# Nanobody replacements against a DUF3224 protein

The target is a DUF3224 domain-containing protein from Geodermatophilaceae.

Target sequence: MPQVEVPFEVTGWEPAPLELGEPGAVTFGRVGLRKTFSGPLTGTSVVSMTSAAVGEAPVGYVAVELVTGTLEGRTGSFVLQHTGVVDDGAPPPSGVVLPGTGTGELEGLRGTMTIAHGESGAVLTLDYDLP

Starting nanobody, numbered sequentially rather than by an antibody scheme: QVQLVESGGGLVQAGGSLRLSCAASGRTSSIAVMAWFRRAPGKEREFVAAIQWSDGKTYYTDSVKGRFTISRDHAKNTVSLQMNSLRPEDTAVYYCAALSKDSARPGEFDSWGQGTRVTVSA

This is the structural model for those sequences.
């Protein structure tokens, strides 16, 4: 099963209006992000993220992310669904390739992913399978 | 690894103007977005304005549109907030924030200044 480590940079950030009320000390946020990937996956993505904070402290998020690019020589697009929790000892943000979302040469792509901050910056680790 | 220092706060009468400045130092090549947030007395910190560092695209919360202008100076690694037509409701501590290109949790501002106080008297 192939695994790649893909450096990325956030290249865009766009605030979005709140869709829910603000209960008590918990607030929700929505933001759009853009990323640029280099390495075994080259390309860009757009992210739709919903997050929660207690007071001013972020506590977690969920996201869907449309990636467009070339994964180890195969060109197309696919959707990642991922989540993160802010807590001591929490696992890194993680998720999956949403089945059925691969296009072009990435049709049938499946996999799991994590995000980590490495010595040289932010890194997507993707464990994937292509038919 | 980015340090942010705000300046320019003070006391001003309603209808007046102030210009806030935020100087960034340290690993400034990692900045993707600079923003201003504010905390009014007894309230949660709220977003005010943001500017994307590479292309200068700006965003504003609705209550400041047309009155506040965020701008950047790449050479000096500074961001400014020109605040015009100030109202008593703009009274707050204003914070500069930066979002890193390589943050493991994208969308979370990871560097914050200590804040500068703006008081708008009636």

All structures and outcomes here are computed predictions, not experimental measurements.

## Round 1: A32L, R105Y, E108F

The binder's Ala32 grazes target Val10, while its CDR3 residues Arg105 and Glu108 rest on target Val86 and Pro58, respectively. The variant comes out ahead in the prediction and becomes the incumbent.

Leu32 packs against Val10, Tyr105 adds target Pro58 and Tyr61, and Phe108 spreads over target Phe28, Gly29, Ser51 to Ala53 and Pro58. This largely nonpolar surface probably suits rings better than charges, though no single replacement can be credited.

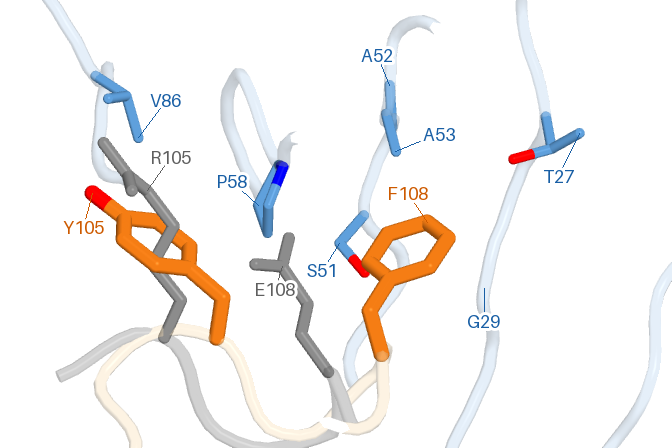
E108F and R105Y (old side chains gray, new orange) by target Ser51, Pro58 and Val86 (blue), with the old binder laid onto the new pose. Here and below, any dashes link polar atoms that lie close in one sampled model; a bond that most other predictions lack is treated as absent in the text.

## Round 2: Q52I, Y59K, Y105L

Binder Gln52 and Tyr59 hydrogen-bond to the backbone of target Trp13, and Tyr105 lies on target Pro58, Tyr61 and Val86. The calculation strongly disfavors the variant.

The binder shifts and both hydrogen bonds disappear. That loss may outweigh Lys59's salt bridge to target Glu14 and the packing that Leu105 retains.

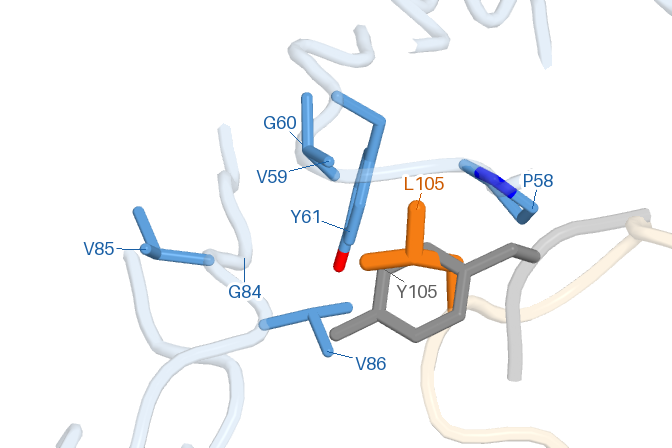
Y105L beside target Pro58, Tyr61 and Val86.

## Round 3: L99Y, A104E, F108T

In the incumbent, Leu99 touches target Trp13, Ala104 meets target His117, and Phe108 covers the patch around target Pro58. The variant falls far behind in the prediction.

No reliable pose emerges, so contacts cannot explain the result. Removing the ring at 108 and crowding Trp13 are both possible causes.

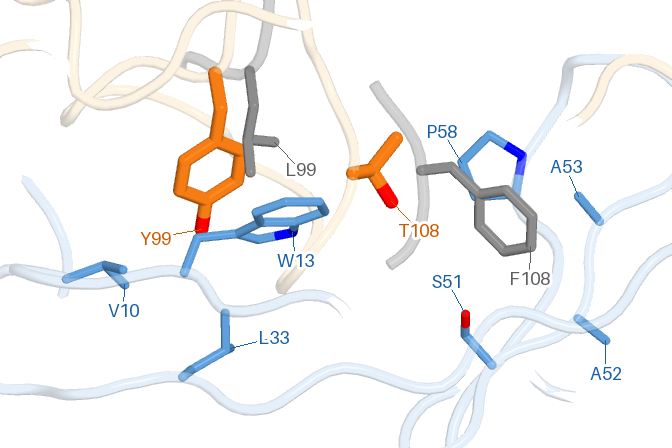
F108T and L99Y with target Trp13, Ser51 and Pro58.

## Round 4: Q52N, Y59F, Y105W

The binder's Gln52 and Tyr59 bond to the target's Trp13 backbone, while Tyr105 contacts target Pro58, Tyr61 and Val86. The modelled interaction gets stronger, and all three replacements carry forward.

Asn52 keeps its hydrogen bond. Phe59 gives up its own but still lies against target Glu14 and Pro15, and Trp105 adds target Ser51 and Gly60. Broader packing with a polar anchor preserved may explain the gain.

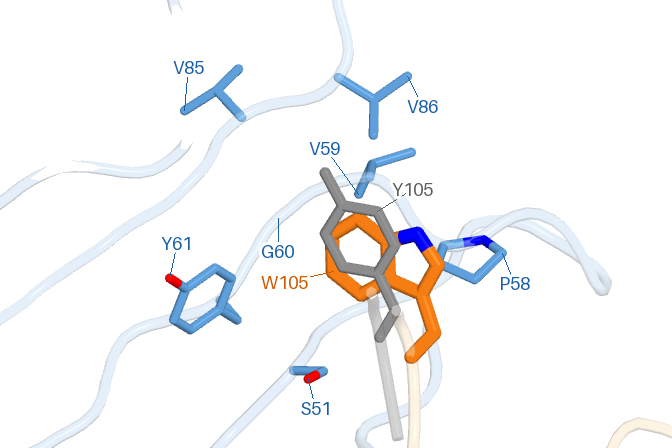
Y105W among target Ser51, Pro58, Gly60, Tyr61 and Val86.

## Round 5: L32S, K101I, P106W

Binder Leu32 covers target Val10, Thr11 and Trp13, and Lys101 brushes Val10. Pro106 sits on target Leu33 and Met49, its backbone bonded to Trp13. These replacements are heavily disfavored by the calculation.

Ser32 trades packing for a hydrogen bond to the Val10 backbone, and Trp106 moves to target Tyr61 and Val86 as the pose changes. Tryptophan may not fit the proline's site.

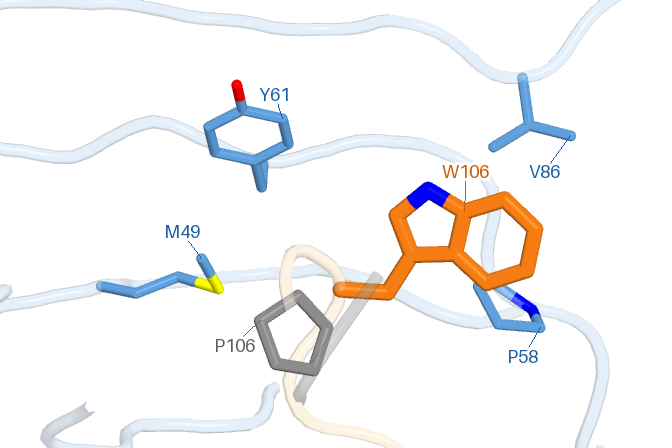
P106W with target Met49, Tyr61 and Val86, the old binder laid onto the new pose.

## Round 6: F59Y, A104E, P106D

The incumbent's Phe59 rests on target Glu14 and Pro15, Ala104 on target His117, and Pro106 on target Leu33 and Met49. The modelled interaction becomes much weaker.

Tyr59 keeps the same partners, but the binder moves, placing Asp106 by target Phe8, Val10 and His117. The greasy site that proline occupied probably tolerates a carboxylate poorly.

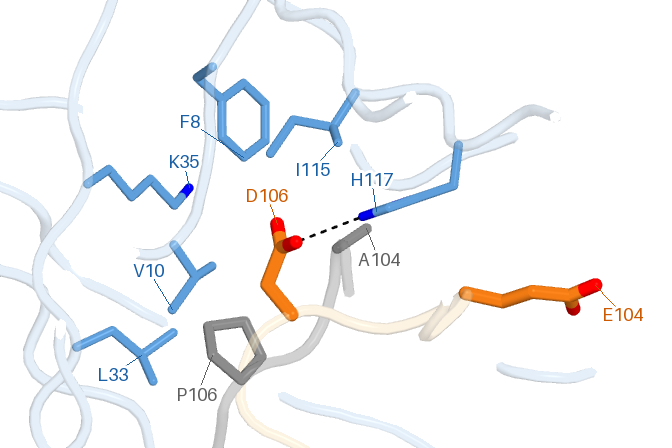
P106D and A104E near target Phe8, Val10 and His117, the old binder laid onto the new pose.

## Round 7: L99W, D102N, W105M

Binder Leu99 contacts target Trp13, Asp102 skims target His117, and Trp105 spans target Ser51, Pro58, Gly60, Tyr61 and Val86. The prediction puts this variant far behind.

Trp99 adds target Val10 and Leu33, while binder Leu32 loses its packing, suggesting that the larger ring displaces it. Asn102 has no lasting contact, and Met105 misses Ser51.

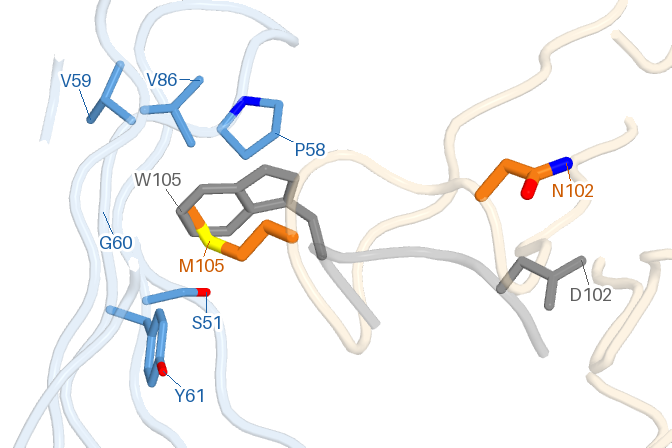
W105M and D102N with target Ser51, Pro58, Tyr61 and Val86.

## Round 8: L32K, A104S, F108S

The binder's Leu32 lies on target Val10, Thr11 and Trp13, Ala104 on target His117, and Phe108 around target Pro58. The calculation disfavors the changes by a wide margin.

In an altered pose, Lys32 pairs with target Glu9, Ser104 stays on His117, and Ser108 finds no stable partner. A salt bridge apparently cannot repay so much lost nonpolar packing.

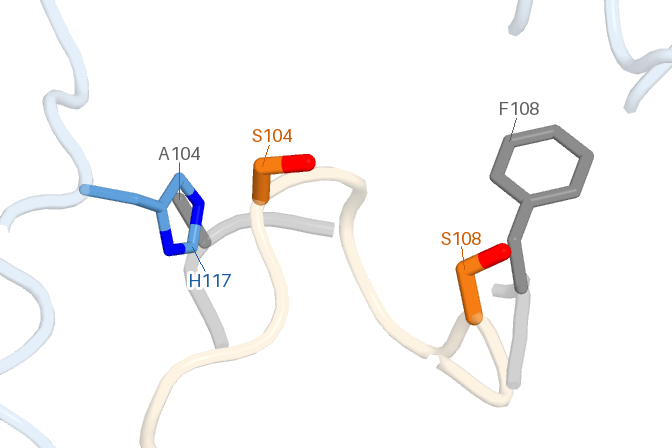
F108S and A104S with target His117, the old binder laid onto the new pose.

## Round 9: S29F, A104L, W105Y

Binder Ser29 has no lasting contact, Ala104 touches only target His117, and Trp105 stretches from target Ser51 to Val86 across the surface. The variant is favored by the calculation and takes over as incumbent.

Leu104 extends along target Ile115, Ala116 and His117. Tyr105 packs against target Tyr61, Gly84, Val86 and Pro93 and hydrogen-bonds to the target's Val85 backbone. These contacts are the likelier source of the gain, since Phe29 still has no steady partner.

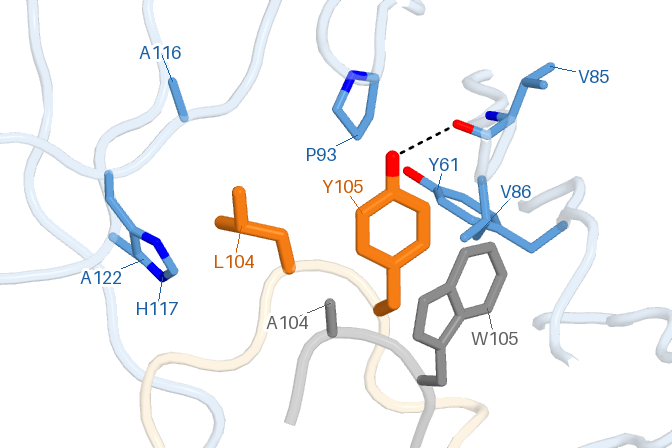
W105Y and A104L by target Tyr61, Val85, Pro93 and His117.

## Round 10: L99I, D102K, L104P

Binder Leu99 meets target Trp13, the Asp102 backbone bonds to target His117, and Leu104 covers target Ile115 to His117. The modelled interaction weakens sharply.

Ile99 stays on Trp13, but the binder repositions, with Lys102 pairing with target Glu119. Pro104 reaches only His117, so reduced coverage of that strand probably contributes.

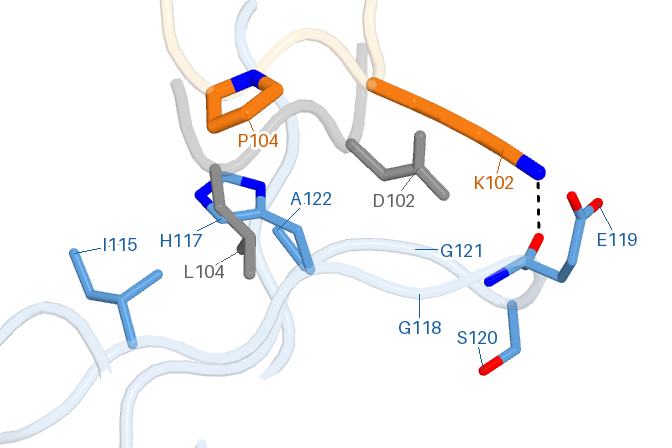
L104P and D102K beside target Ile115, His117 and Glu119.

## Round 11: A50K, K101D, L104Y

The incumbent's Ala50 sits against target Trp13, and Leu104 along target Ile115 to His117. Lys101 touches target Glu9 and shares a backbone hydrogen bond with target Val10. This variant comes out far behind in the prediction.

It cannot be placed with confidence, so any explanation is tentative: Lys50 may crowd Trp13, and Asp101 may repel Glu9.

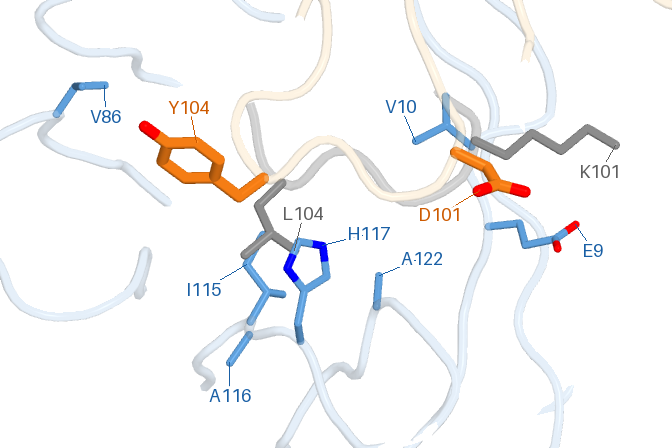
L104Y and K101D laid onto the earlier pose, near target Glu9, Val10 and His117.

## Round 12: F59Y, L104A, Y105R

These replacements restore starting residues. Binder Phe59 covers target Trp13 to Pro15, Leu104 covers target Ile115 to His117, and Tyr105 bonds to target Val85. The reversal is strongly disfavored by the calculation.

Tyr59 packs much as before, but Ala104 keeps only a backbone bond to His117, and Arg105 touches only target Val86. This points toward 104 and 105 without separating them.

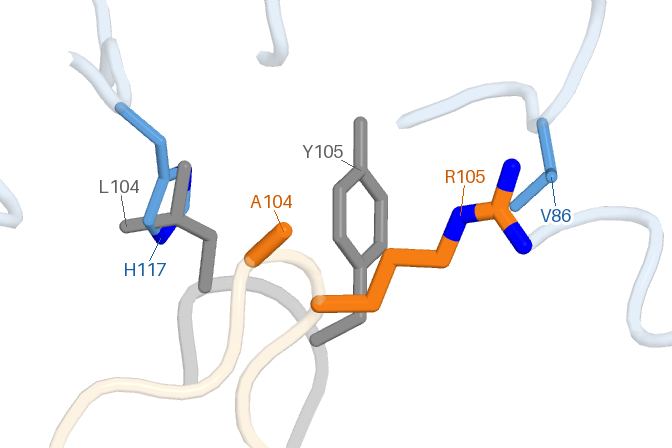
L104A and Y105R with target Val86 and His117, the old binder laid onto the new pose.

## Round 13: L32W, V33F, P106I

Binder Leu32 contacts target Val10 and Thr11, Val33 contacts target Trp13, and Pro106 nestles among target Val10, Leu33 and Met49. The result is a much weaker modelled interaction.

The larger side chains all find contacts, but the pose moves: binder Ala50 and Phe59 leave Trp13, and Ile106 misses Met49. The added bulk probably disrupts the existing fit.

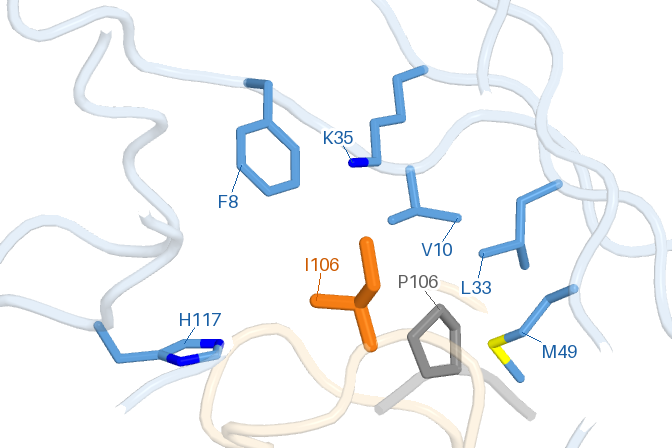
P106I with target Phe8, Val10, Leu33, Lys35 and Met49.

## Round 14: V33A, L104P, P106Y

The binder's Val33 rests on target Trp13, Leu104 on target Ile115 to His117, and Pro106 on target Val10, Leu33 and Met49. The incumbent stays far ahead in the prediction.

Ala33 and Tyr106 keep those partners, but Pro104 retains only His117, and the backbone bonds from binder Lys101 and Asp102 vanish. An altered CDR3 shape may be responsible.

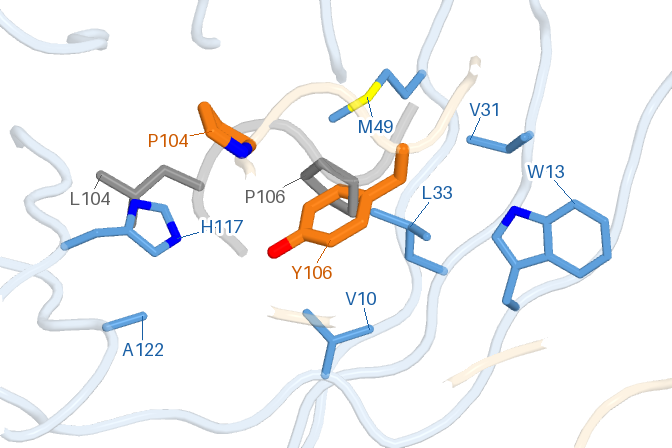
P106Y and L104P near target Val10, Leu33, Met49 and His117.

## Round 15: V33W, S103Y, F108Q

Binder Val33 touches target Trp13, Ser103 grazes target Val10, and Phe108 covers target Ser51, Ala52, Pro58 and Gly60. The calculation heavily disfavors this combination.

There is no dependable pose to interpret. Crowding at 33 and loss of the ring at 108 are plausible causes.

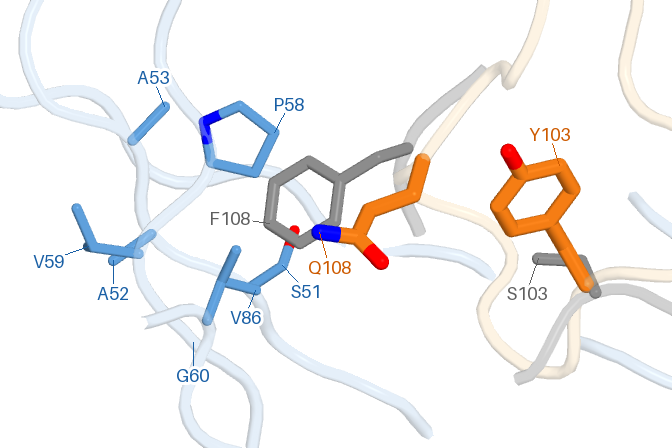
F108Q and S103Y laid onto the earlier pose, with target Ser51, Pro58 and Val86.

## Round 16: L99I, L104E, F108Q

In the incumbent, Leu99 meets target Trp13, Leu104 follows target Ile115 to His117, and Phe108 lies around target Ser51 and Pro58. The modelled interaction gets far weaker.

Ile99 holds its contact, but Glu104 reaches only His117 and Gln108 merely skims its patch. Polar side chains seem poor substitutes for hydrophobic packing at these sites.

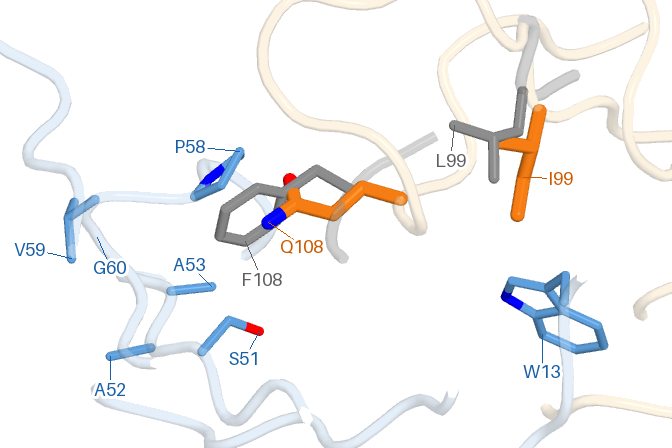
F108Q and L99I by target Trp13, Ser51 and Pro58.

## Round 17: L32D, Y105F, F108W

Binder Leu32 packs against target Val10 and Thr11, Tyr105 bonds to target Val85, and Phe108 sits around target Pro58. In the prediction, the variant lands far behind.

The pose changes, and Asp32 bonds to target His117. Trp108 remains well packed, but Phe105, lacking the hydroxyl, touches only target Tyr61. The losses at 32 and 105 may both matter.

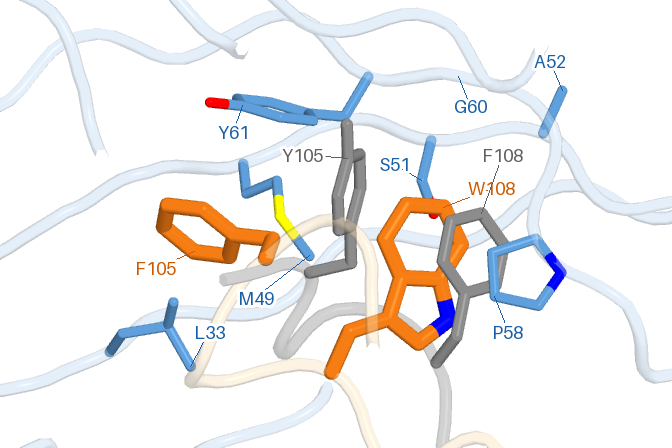
Y105F and F108W with target Met49, Ser51, Pro58 and Tyr61.

## Round 18: L32V, A50I, K101F

The binder's Leu32 touches target Val10 and Thr11, Ala50 touches target Trp13, and Lys101 lies on target Glu9 while bonding to the Val10 backbone. The variant is strongly disfavored by the calculation.

Most packing survives, and Ile50 adds target Pro15. Phe101 lacks the backbone bond, binder Phe59 leaves Trp13, and Phe108 leaves target Gly60, but these modest changes do not fully explain so large a drop.

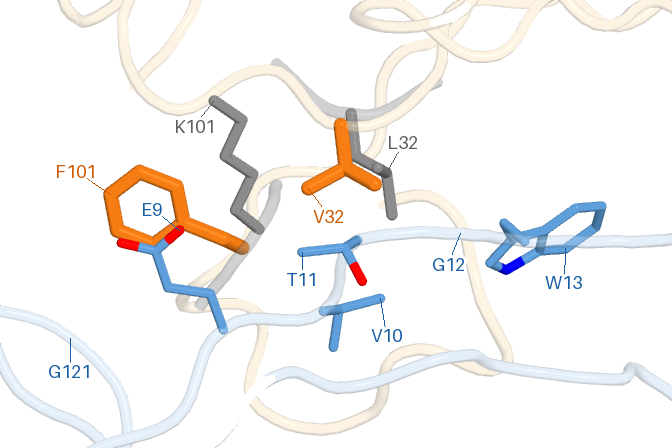
L32V and K101F beside target Glu9, Val10 and Thr11.

## The resulting design and what the target favors

The best design comes from round 9 and carries S29F, A32L, Q52N, Y59F, A104L, R105Y and E108F. It is far ahead of the start in the prediction, with a confidently modelled interface.

Final sequence: QVQLVESGGGLVQAGGSLRLSCAASGRTFSILVMAWFRRAPGKEREFVAAINWSDGKTFYTDSVKGRFTISRDHAKNTVSLQMNSLRPEDTAVYYCAALSKDSLYPGFFDSWGQGTRVTVSA

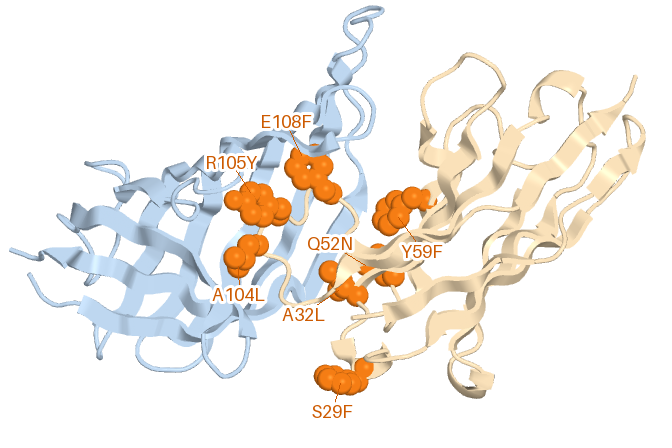
The final complex, with the target pale blue, the binder pale orange and side chains that differ from the start as orange spheres.

The predictions favor a hydrophobic CDR3 face: leucine at 104 along target Ile115 to His117, proline at 106 against target Leu33 and Met49, and phenylalanine at 108 over target Ser51 and Pro58. Position 105 suits an aromatic ring that can also donate a hydrogen bond, with tyrosine reaching the target's Val85 backbone.

They also favor Leu32 on target Val10, and a shell of binder Val33, Ala50, Phe59, Leu99 and Phe109 around target Trp13. An amide at 52 and the backbones of 101 and 102 supply hydrogen bonds, while binder Arg39 and Arg45 pair with target Glu56, and Lys57 with target Glu14.

The calculation disfavors combinations that add bulk around Trp13, put charged or small polar side chains at 32, 104 or 108, or replace Pro106, even when new salt bridges appear. Because the replacements come in groups, each preference for a single position remains an inference.